A proline in a loop of the target, with hydrophobic helix residues close by, is the most distinctive residue of this binding site. The target is a glucosaminidase domain-containing protein from Sphingobacteriaceae, possibly just one domain of it, and the binder is a 68-residue minibinder.

Target sequence: MKKYAYHLLVLSLGYGIGFAYNAKGLFSVKEQKEKQQENSPDEFSEEALVALMRELKIKYPDVALSQARLETGNFTSAIFKENNNLFGMKMAELRPSSAIGINRGHASYSNWKESVVDYALFQSFIISRLKTVSKAAYRQHIQKYYSETSDYLVRIDRVGVNGNDAIFKPKM

Starting binder: MSAAVDLIRRAAAGMPGARLSVRRVRDEDSPDPDDTLLVVTLRRPGDDDPFSLVVDADAEAPVREAAR

Predicted complex (target, then binder):
Amino acid sequence: MKKYAYHLLVLSLGYGIGFAYNAKGLFSVKEQKEKQQENSPDEFSEEALVALMRELKIKYPDVALSQARLETGNFTSAIFKENNNLFGMKMAELRPSSAIGINRGHASYSNWKESVVDYALFQSFIISRLKTVSKAAYRQHIQKYYSETSDYLVRIDRVGVNGNDAIFKPKM
Amino acid sequence: MSAAVDLIRRAAAGMPGARLSVRRVRDEDSPDPDDTLLVVTLRRPGDDDPFSLVVDADAEAPVREAAR
Repeated sequence: MKKYAYHLLVLSLGYGIGFAYNAKGLFSVKEQKEKQQENSPDEFSEEALVALMRELKIKYPDVALSQARLETGNFTSAIFKENNNLFGMKMAELRPSSAIGINRGHASYSNWKESVVDYALFQSFIISRLKTVSKAAYRQHIQKYYSETSDYLVRIDRVGVNGNDAIFKPKM
Repeated sequence: MSAAVDLIRRAAAGMPGARLSVRRVRDEDSPDPDDTLLVVTLRRPGDDDPFSLVVDADAEAPVREAAR
């Protein structure tokens, strides 16, 4: 098969390092001027995560939050604490990425917000390749490719939320 | 600056020299059958493996401006 393998190697295989375009380019013109990011305002919370997903227009935020809960063991994992990695993603080899490196076999980010940006890039890539843009099609994709296990959707649904959860309602 | 333009800029930083193109696709999750999403494709010359982003159609004007 051609380099068309994006849909085969994206994230569920994660660590399977293929040859790929540089996902973190030298073109980060912000690297110098944006590194002064404020420390206190970056504290993680699920509410802050949902707010950022809304700002970035991430579709199906209930699915994304459910993935984050599973992949981090409800925000206690070393991958979350040391890599700022909310979604258990590997370093992307075949798409642009906001990751700055690899640690513990997973993508590493400057802060947790950058892992949300990387999820937005991942999600957009997947949705653009779906014949039908729907939550059902997206869920089928992550079931097949995001994890090596056949029960991924069952696992995220057990620890996750649905779109009616109060966390998705704006706070006043 | 819209979040859609921000995401495009981040993707383009990882793909120097890529050209952008924009197309619409239907949003099947919307109760309005006319609702669409934008697909922005970044393609380097001679590259058979372009990268595509899906963004909300409400950002069409700034997205098309960024795509030239």

All structures and binding outcomes here are computer predictions, not measurements.

At the start, the proline, target P96, meets binder A11, M15 and F51. Binder F51 also reaches target L121 and F125. Along the binder's first helix, A3 rests on target L56, L7 touches target A120, and R10 forms a salt bridge with target E114. Each step mutates the reference, meaning the best design so far, and is compared with it.

## Step 1: F51Q

Does F51Q improve predicted complementarity with the target?

No, predicted binding worsens, and the mutation is dropped. F51, on the binder's third strand, lies against target P96, L121 and F125. The glutamine variant cannot be placed reliably, so its contacts are unknown, but a polar amide is probably a poor substitute for an aromatic ring on this hydrophobic patch.

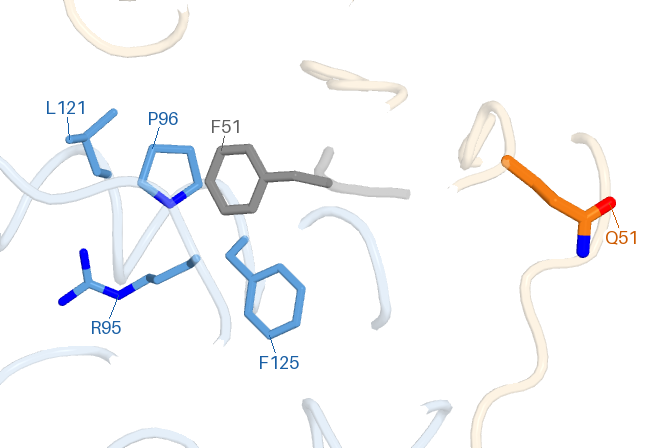
F51Q is overlaid on the earlier pose, with the old side chain gray, the new one orange, and target R95, P96, L121 and F125 blue. These views use one predicted model apiece and draw its polar contacts as dashes; the text counts only contacts that most of the models share.

## Step 2: G14N

What is the expected binding outcome of G14N?

Likely comparable to the reference, which stays. G14, in the binder's first helix, has no lasting contact with the target. The variant's placement is uncertain, so little can be said about the asparagine.

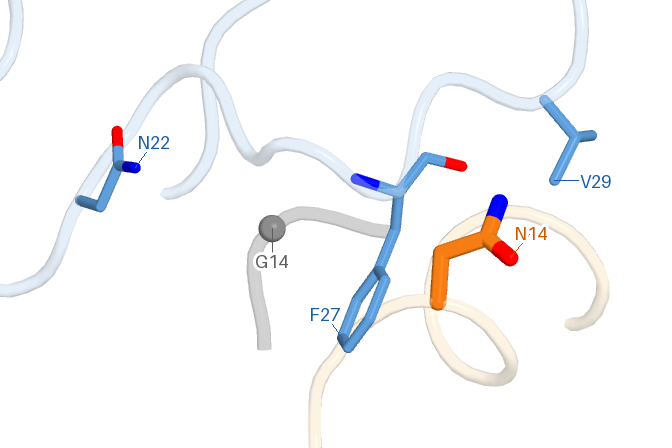
G14N is overlaid on the earlier pose, with target N22, F27 and V29.

## Step 3: R26P

Is the R26P variant predicted to bind more tightly or more loosely?

More tightly in the model, and it becomes the reference. Neither residue at this position on the binder's first strand holds a target contact, so contacts do not explain the gain. Proline may help by restricting the backbone.

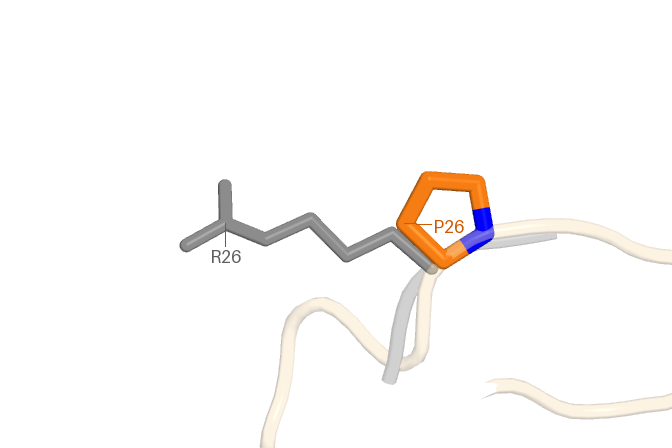
R26P is shown with the old binder overlaid on the new pose and no target residue in range.

## Step 4: M15F/L20I/S52G

Does M15F/L20I/S52G improve the modelled fit?

No, predicted binding worsens, and the set is discarded. In the reference, binder loop residue M15 rests on target P96, L20 on the first strand has no stable target partner, and S52 on the third grazes target S124. The variant has no dependable pose, and no single mutation can be blamed.

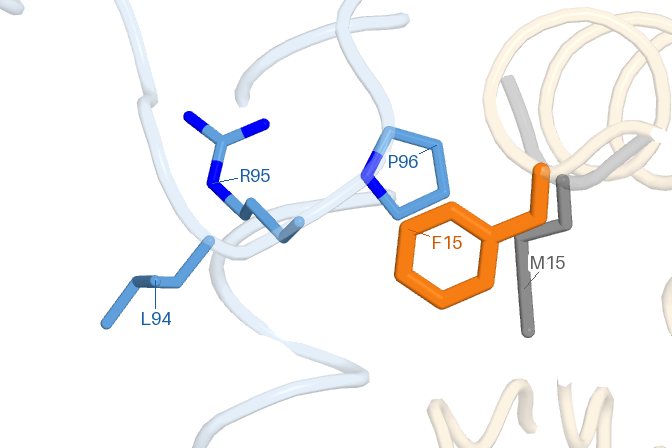
M15F is shown beside target L94, R95 and P96.

## Step 5: T41D/S52G

How is T41D/S52G expected to affect binding?

It is likely much improved, and both mutations are kept. Binder position 41, on the second strand, has no steady target contact before or after. Position 52 trades its light touch on target S124 for a backbone hydrogen bond to target S128. Binder E28 also settles against target T132 and V133, bonding backbone to backbone with the latter.

Removing the serine side chain may let the strand approach more closely, although the two mutations are not tested separately.

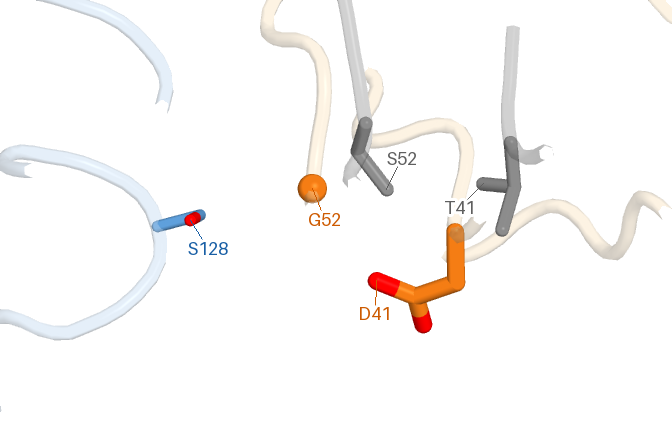
S52G and T41D are shown with target S128.

## Step 6: R23Q

Would you expect R23Q to tighten or loosen binding?

The prediction is looser binding, so arginine stays. R23, on the binder's first strand, only brushes target S128, and glutamine keeps no stable contact. The binder shifts, and its E28 loses the packing and backbone bond just gained. A residue with little direct contact may therefore still help set the pose.

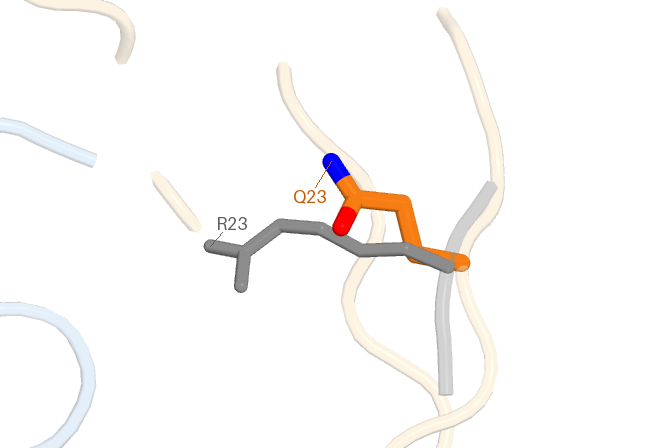
R23Q is shown with the old binder overlaid on the new pose and no target residue in range.

## Step 7: M15F

Does M15F alone improve predicted complementarity?

Yes, predicted binding improves, and F15 joins the reference. Methionine in this binder loop touches target P96, whereas phenylalanine covers target R95 as well. Binder F51 also gains contact with target S124. A flat ring plausibly suits the proline ring and the long arginine side chain. The same mutation is part of the losing set in step 4, so a group's result need not apply to each member.

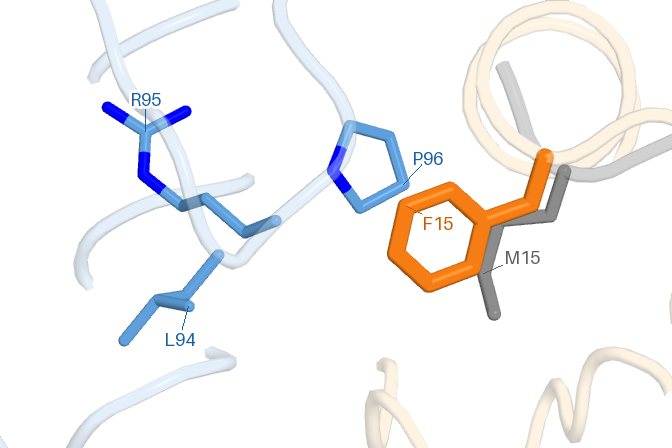
M15F is shown beside target L94, R95 and P96.

## Step 8: D49E/P50S

What binding outcome is expected for D49E/P50S?

Likely impaired relative to the reference, so neither is kept. In this binder loop, either acid at position 49 forms a salt bridge with target R129. However, the backbone hydrogen bond from binder P50 to that arginine dwindles to a faint touch with serine, and binder V54 loses its packing against target S128. Losing proline's rigidity is the likelier cause, though it is not isolated.

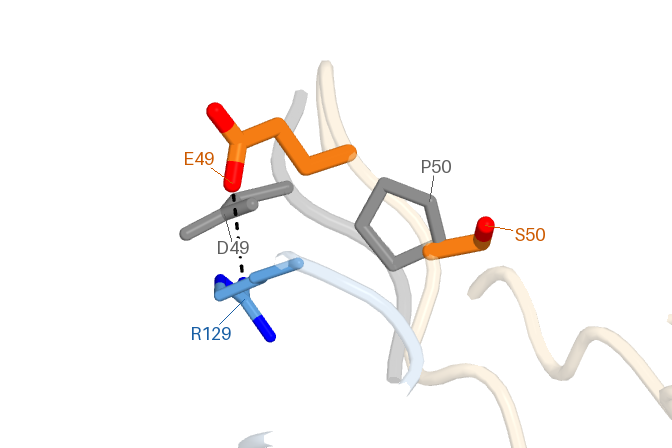
D49E and P50S are shown with target R129.

## Step 9: D29V

Does the model have the D29V variant binding more tightly or more loosely?

Far more loosely, by prediction, and it is rejected. Binder loop residue D29 forms a salt bridge with target K59, and both hydrogen-bonds to and lies against target Y60. Valine touches target Y60 and V133 but can make neither polar interaction. Nonpolar contact apparently cannot replace them here.

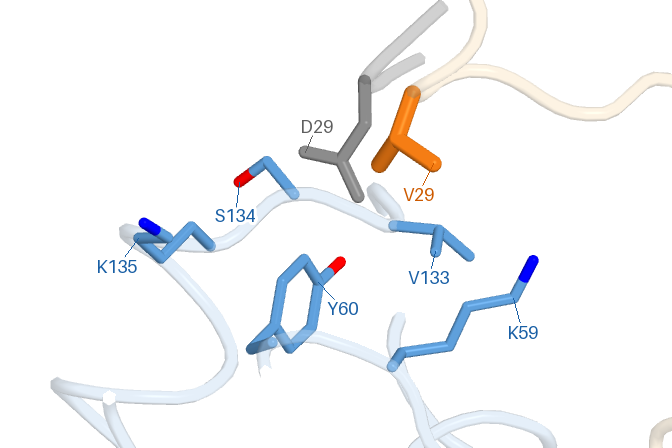
D29V is shown among target K59, Y60, V133, S134 and K135.

## Step 10: V54F

Does V54F give a better modelled fit at the interface?

No, predicted binding worsens sharply, and valine stays. V54, on the binder's third strand, nestles against target S124, I127 and S128. Phenylalanine keeps the backbone hydrogen bond to target S124, but its packing moves off that residue and onto target V133. The ring is probably too bulky for the space that valine fills.

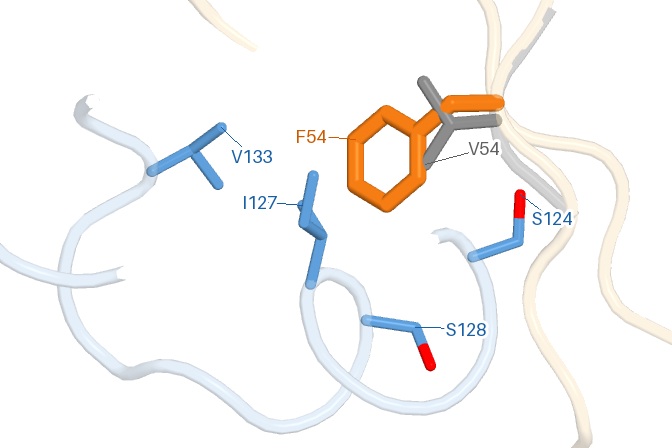
V54F is shown with target S124, I127, S128 and V133, the old binder overlaid on the new pose.

## Step 11: F15I/D49R/G52F

How should F15I/D49R/G52F compare with the reference in predicted binding?

It is likely much impaired, and none of the three is kept. Binder I15 holds target P96 but loses R95. Binder R49 gives up the salt bridge and brings a like charge near target R129. Binder F52 retains the backbone bond to target S128 and adds packing there.

Elsewhere, binder L7 gains target L121, but binder D29 and F51 lose packing on target Y60 and R95 respectively, and binder V54 loses its backbone bond to target S124. Reduced coverage, charge reversal and crowding could all contribute.

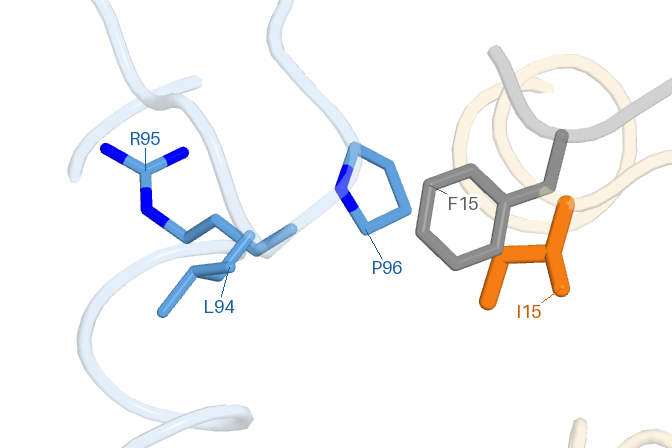
F15I is shown beside target L94, R95 and P96.

## Step 12: V22F/V25L/D49E

Is tighter or looser binding predicted for V22F/V25L/D49E?

Tighter binding is predicted, and all three carry forward. On the binder's first strand, L25 reaches target S128 and V133, where valine made no lasting contact, while position 22 remains without a target partner. Binder E49 preserves the salt bridge with target R129, and binder R23 gains a hydrogen bond to the backbone of target S128. Leucine's longer reach is a plausible explanation, but the credit belongs to the set.

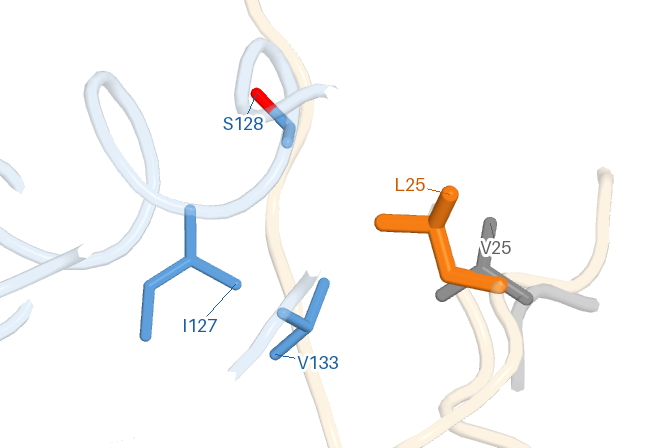
V25L is shown with target I127, S128 and V133.

## Step 13: A3L/R10K/R23Q

Does A3L/R10K/R23Q improve predicted complementarity?

No, predicted binding becomes far worse, and the reference stands. The binder's helix residues keep their partners: L3 touches target E55 and L56, and K10 pairs with target E114 while resting on V117. Binder Q23, however, loses the hydrogen bond to the backbone of target S128.

Binder L25 slips from target S128 and gains K131, binder E28 gains target S134, and binder F51 loses target S124. Given step 6, R23Q is the leading suspect, though the helix mutations may add to the loss.

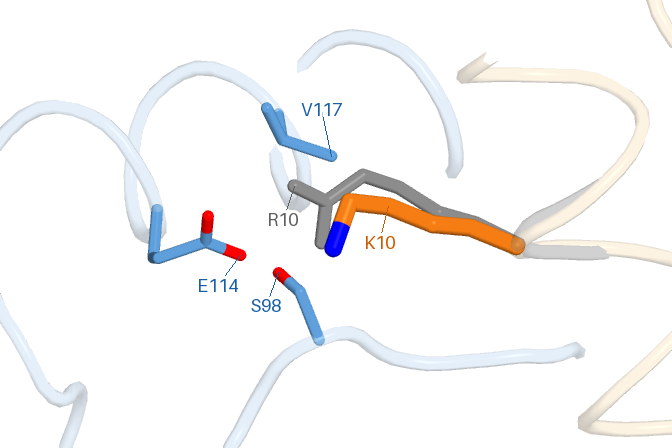
R10K is shown with target S98, E114 and V117.

## Step 14: L25A

What is the expected effect of L25A on binding?

Binding is likely impaired, so leucine remains. Alanine on the binder's first strand no longer reaches target S128 and V133, and the pose shifts. This single mutation supports the idea that position 25 needs a hydrophobic side chain long enough to span the gap.

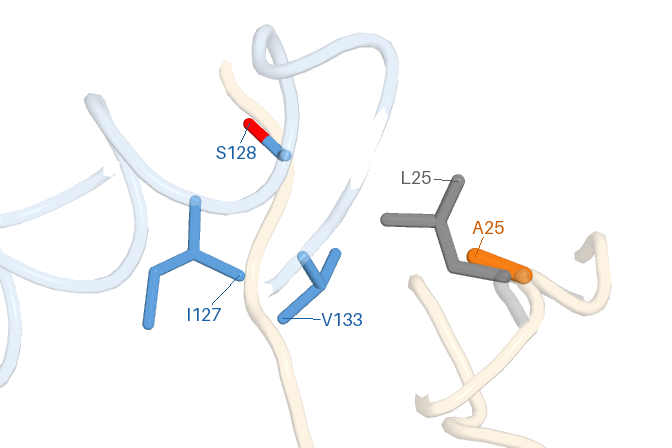
L25A is shown with target I127, S128 and V133.

## Step 15: A3K/D29E

Would you expect the A3K/D29E variant to bind more tightly or more loosely?

More loosely in the model, and it is set aside. In the binder's helix, K3 touches target E55 and L56 as alanine does. In the loop, binder E29 keeps contact with target S134 and a hydrogen bond to the backbone of target K135, but loses both its bond to and packing against target Y60. Together with step 9, this suggests that aspartate's length matters as well as its charge, although A3K may share the blame.

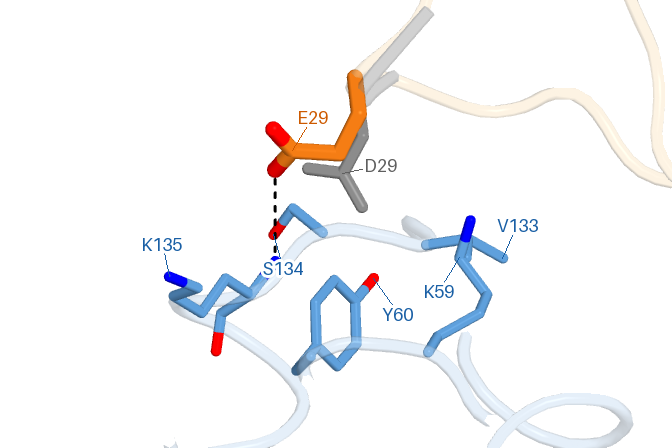
D29E is shown among target K59, Y60, V133, S134 and K135.

## Step 16: E28S

Does E28S improve the modelled fit with the target?

No, predicted binding is about the same, and glutamate is retained. Serine in this binder loop gives up contact with target T132, and binder L25 loses target S128, but the backbone-to-backbone bond with target V133 survives. The main chain seems to matter more here than the side chain.

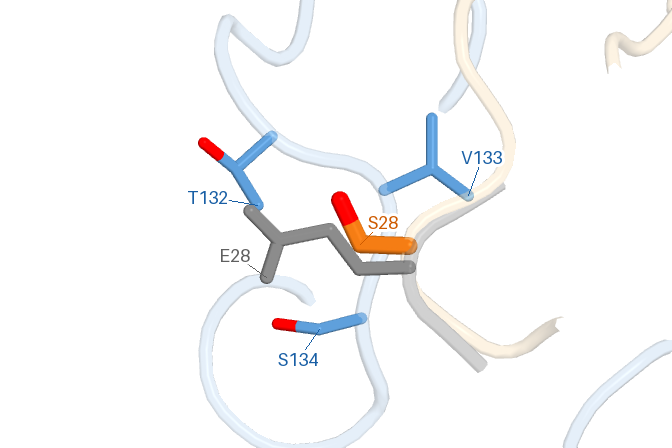
E28S is shown with target T132, V133 and S134.

## Step 17: L20I/V55L

What binding outcome is expected for L20I/V55L?

Likely improved relative to the reference, and both are kept. These positions, on the binder's first and third strands, have no stable target contact before or after. Binder L7 even loses target A120, and binder L25 loses target S128. The contacts do not explain the gain, which might come from packing within the binder. Every mutation from step 4 has now been accepted, suggesting that their effects depend on the surrounding sequence.

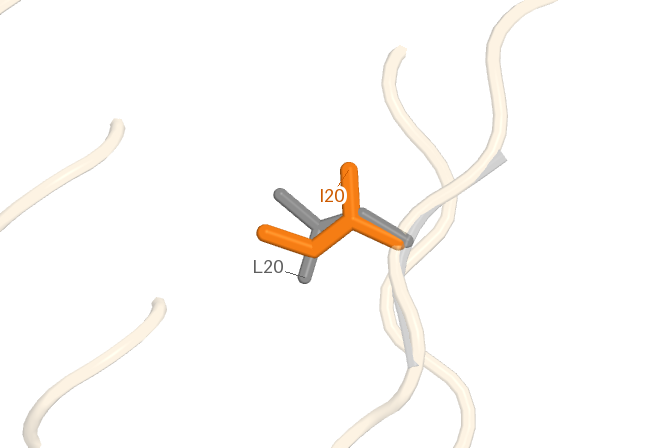
L20I is shown with the old binder overlaid on the new pose and no target residue in range.

## What the target wants

The best design is that of step 17, carrying M15F/L20I/V22F/V25L/R26P/T41D/D49E/S52G/V55L. It is predicted to bind far better than the start, with a confidently modelled interface.

Final binder: MSAAVDLIRRAAAGFPGARISFRRLPDEDSPDPDDTLLVVDLRRPGDDEPFGLVLDADAEAPVREAAR

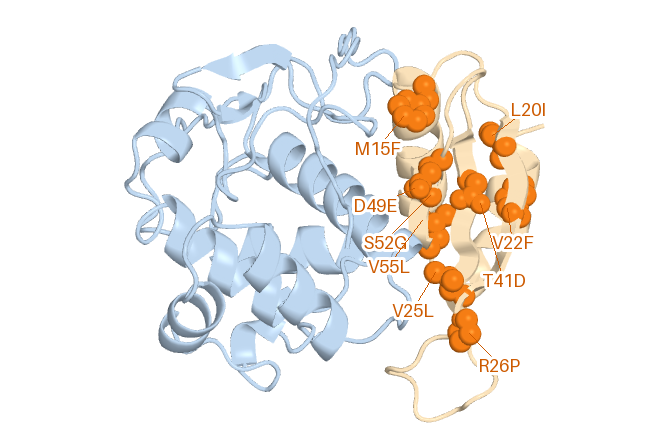
The final complex is shown with the target pale blue, the binder pale orange, and side chains that differ from the start as orange spheres.

The predictions favor aromatic rings at binder positions 15 and 51 around target R95 and P96, with the latter ring extending to target L121 and F125. Along the target helix bearing S124 and S128, they favor a close-lying binder strand, with glycine at 52 and a compact valine at 54 making backbone hydrogen bonds. On the binder's first strand, arginine at 23 reaches the backbone of target S128, and leucine at 25 reaches target V133.

Around this center, the favored binder answers the target's charges. Its D27, E49 and D56 pair with target K59, R129 and K57 respectively, and its R10 pairs with target E114. Binder position 29 is best served by aspartate facing target Y60 and K135, and position 50 by proline, whose backbone bonds to target R129. Binder position 28 tolerates serine, which keeps the backbone bond to target V133.

The predictions argue against a polar replacement for binder F51, a bulky ring at 54, shorter side chains at 23 or 25, and loss of the aspartate at 29. Less certainly, since they are tested only in combination, they also disfavor a positive charge at 49, serine at 50 and a large residue at 52.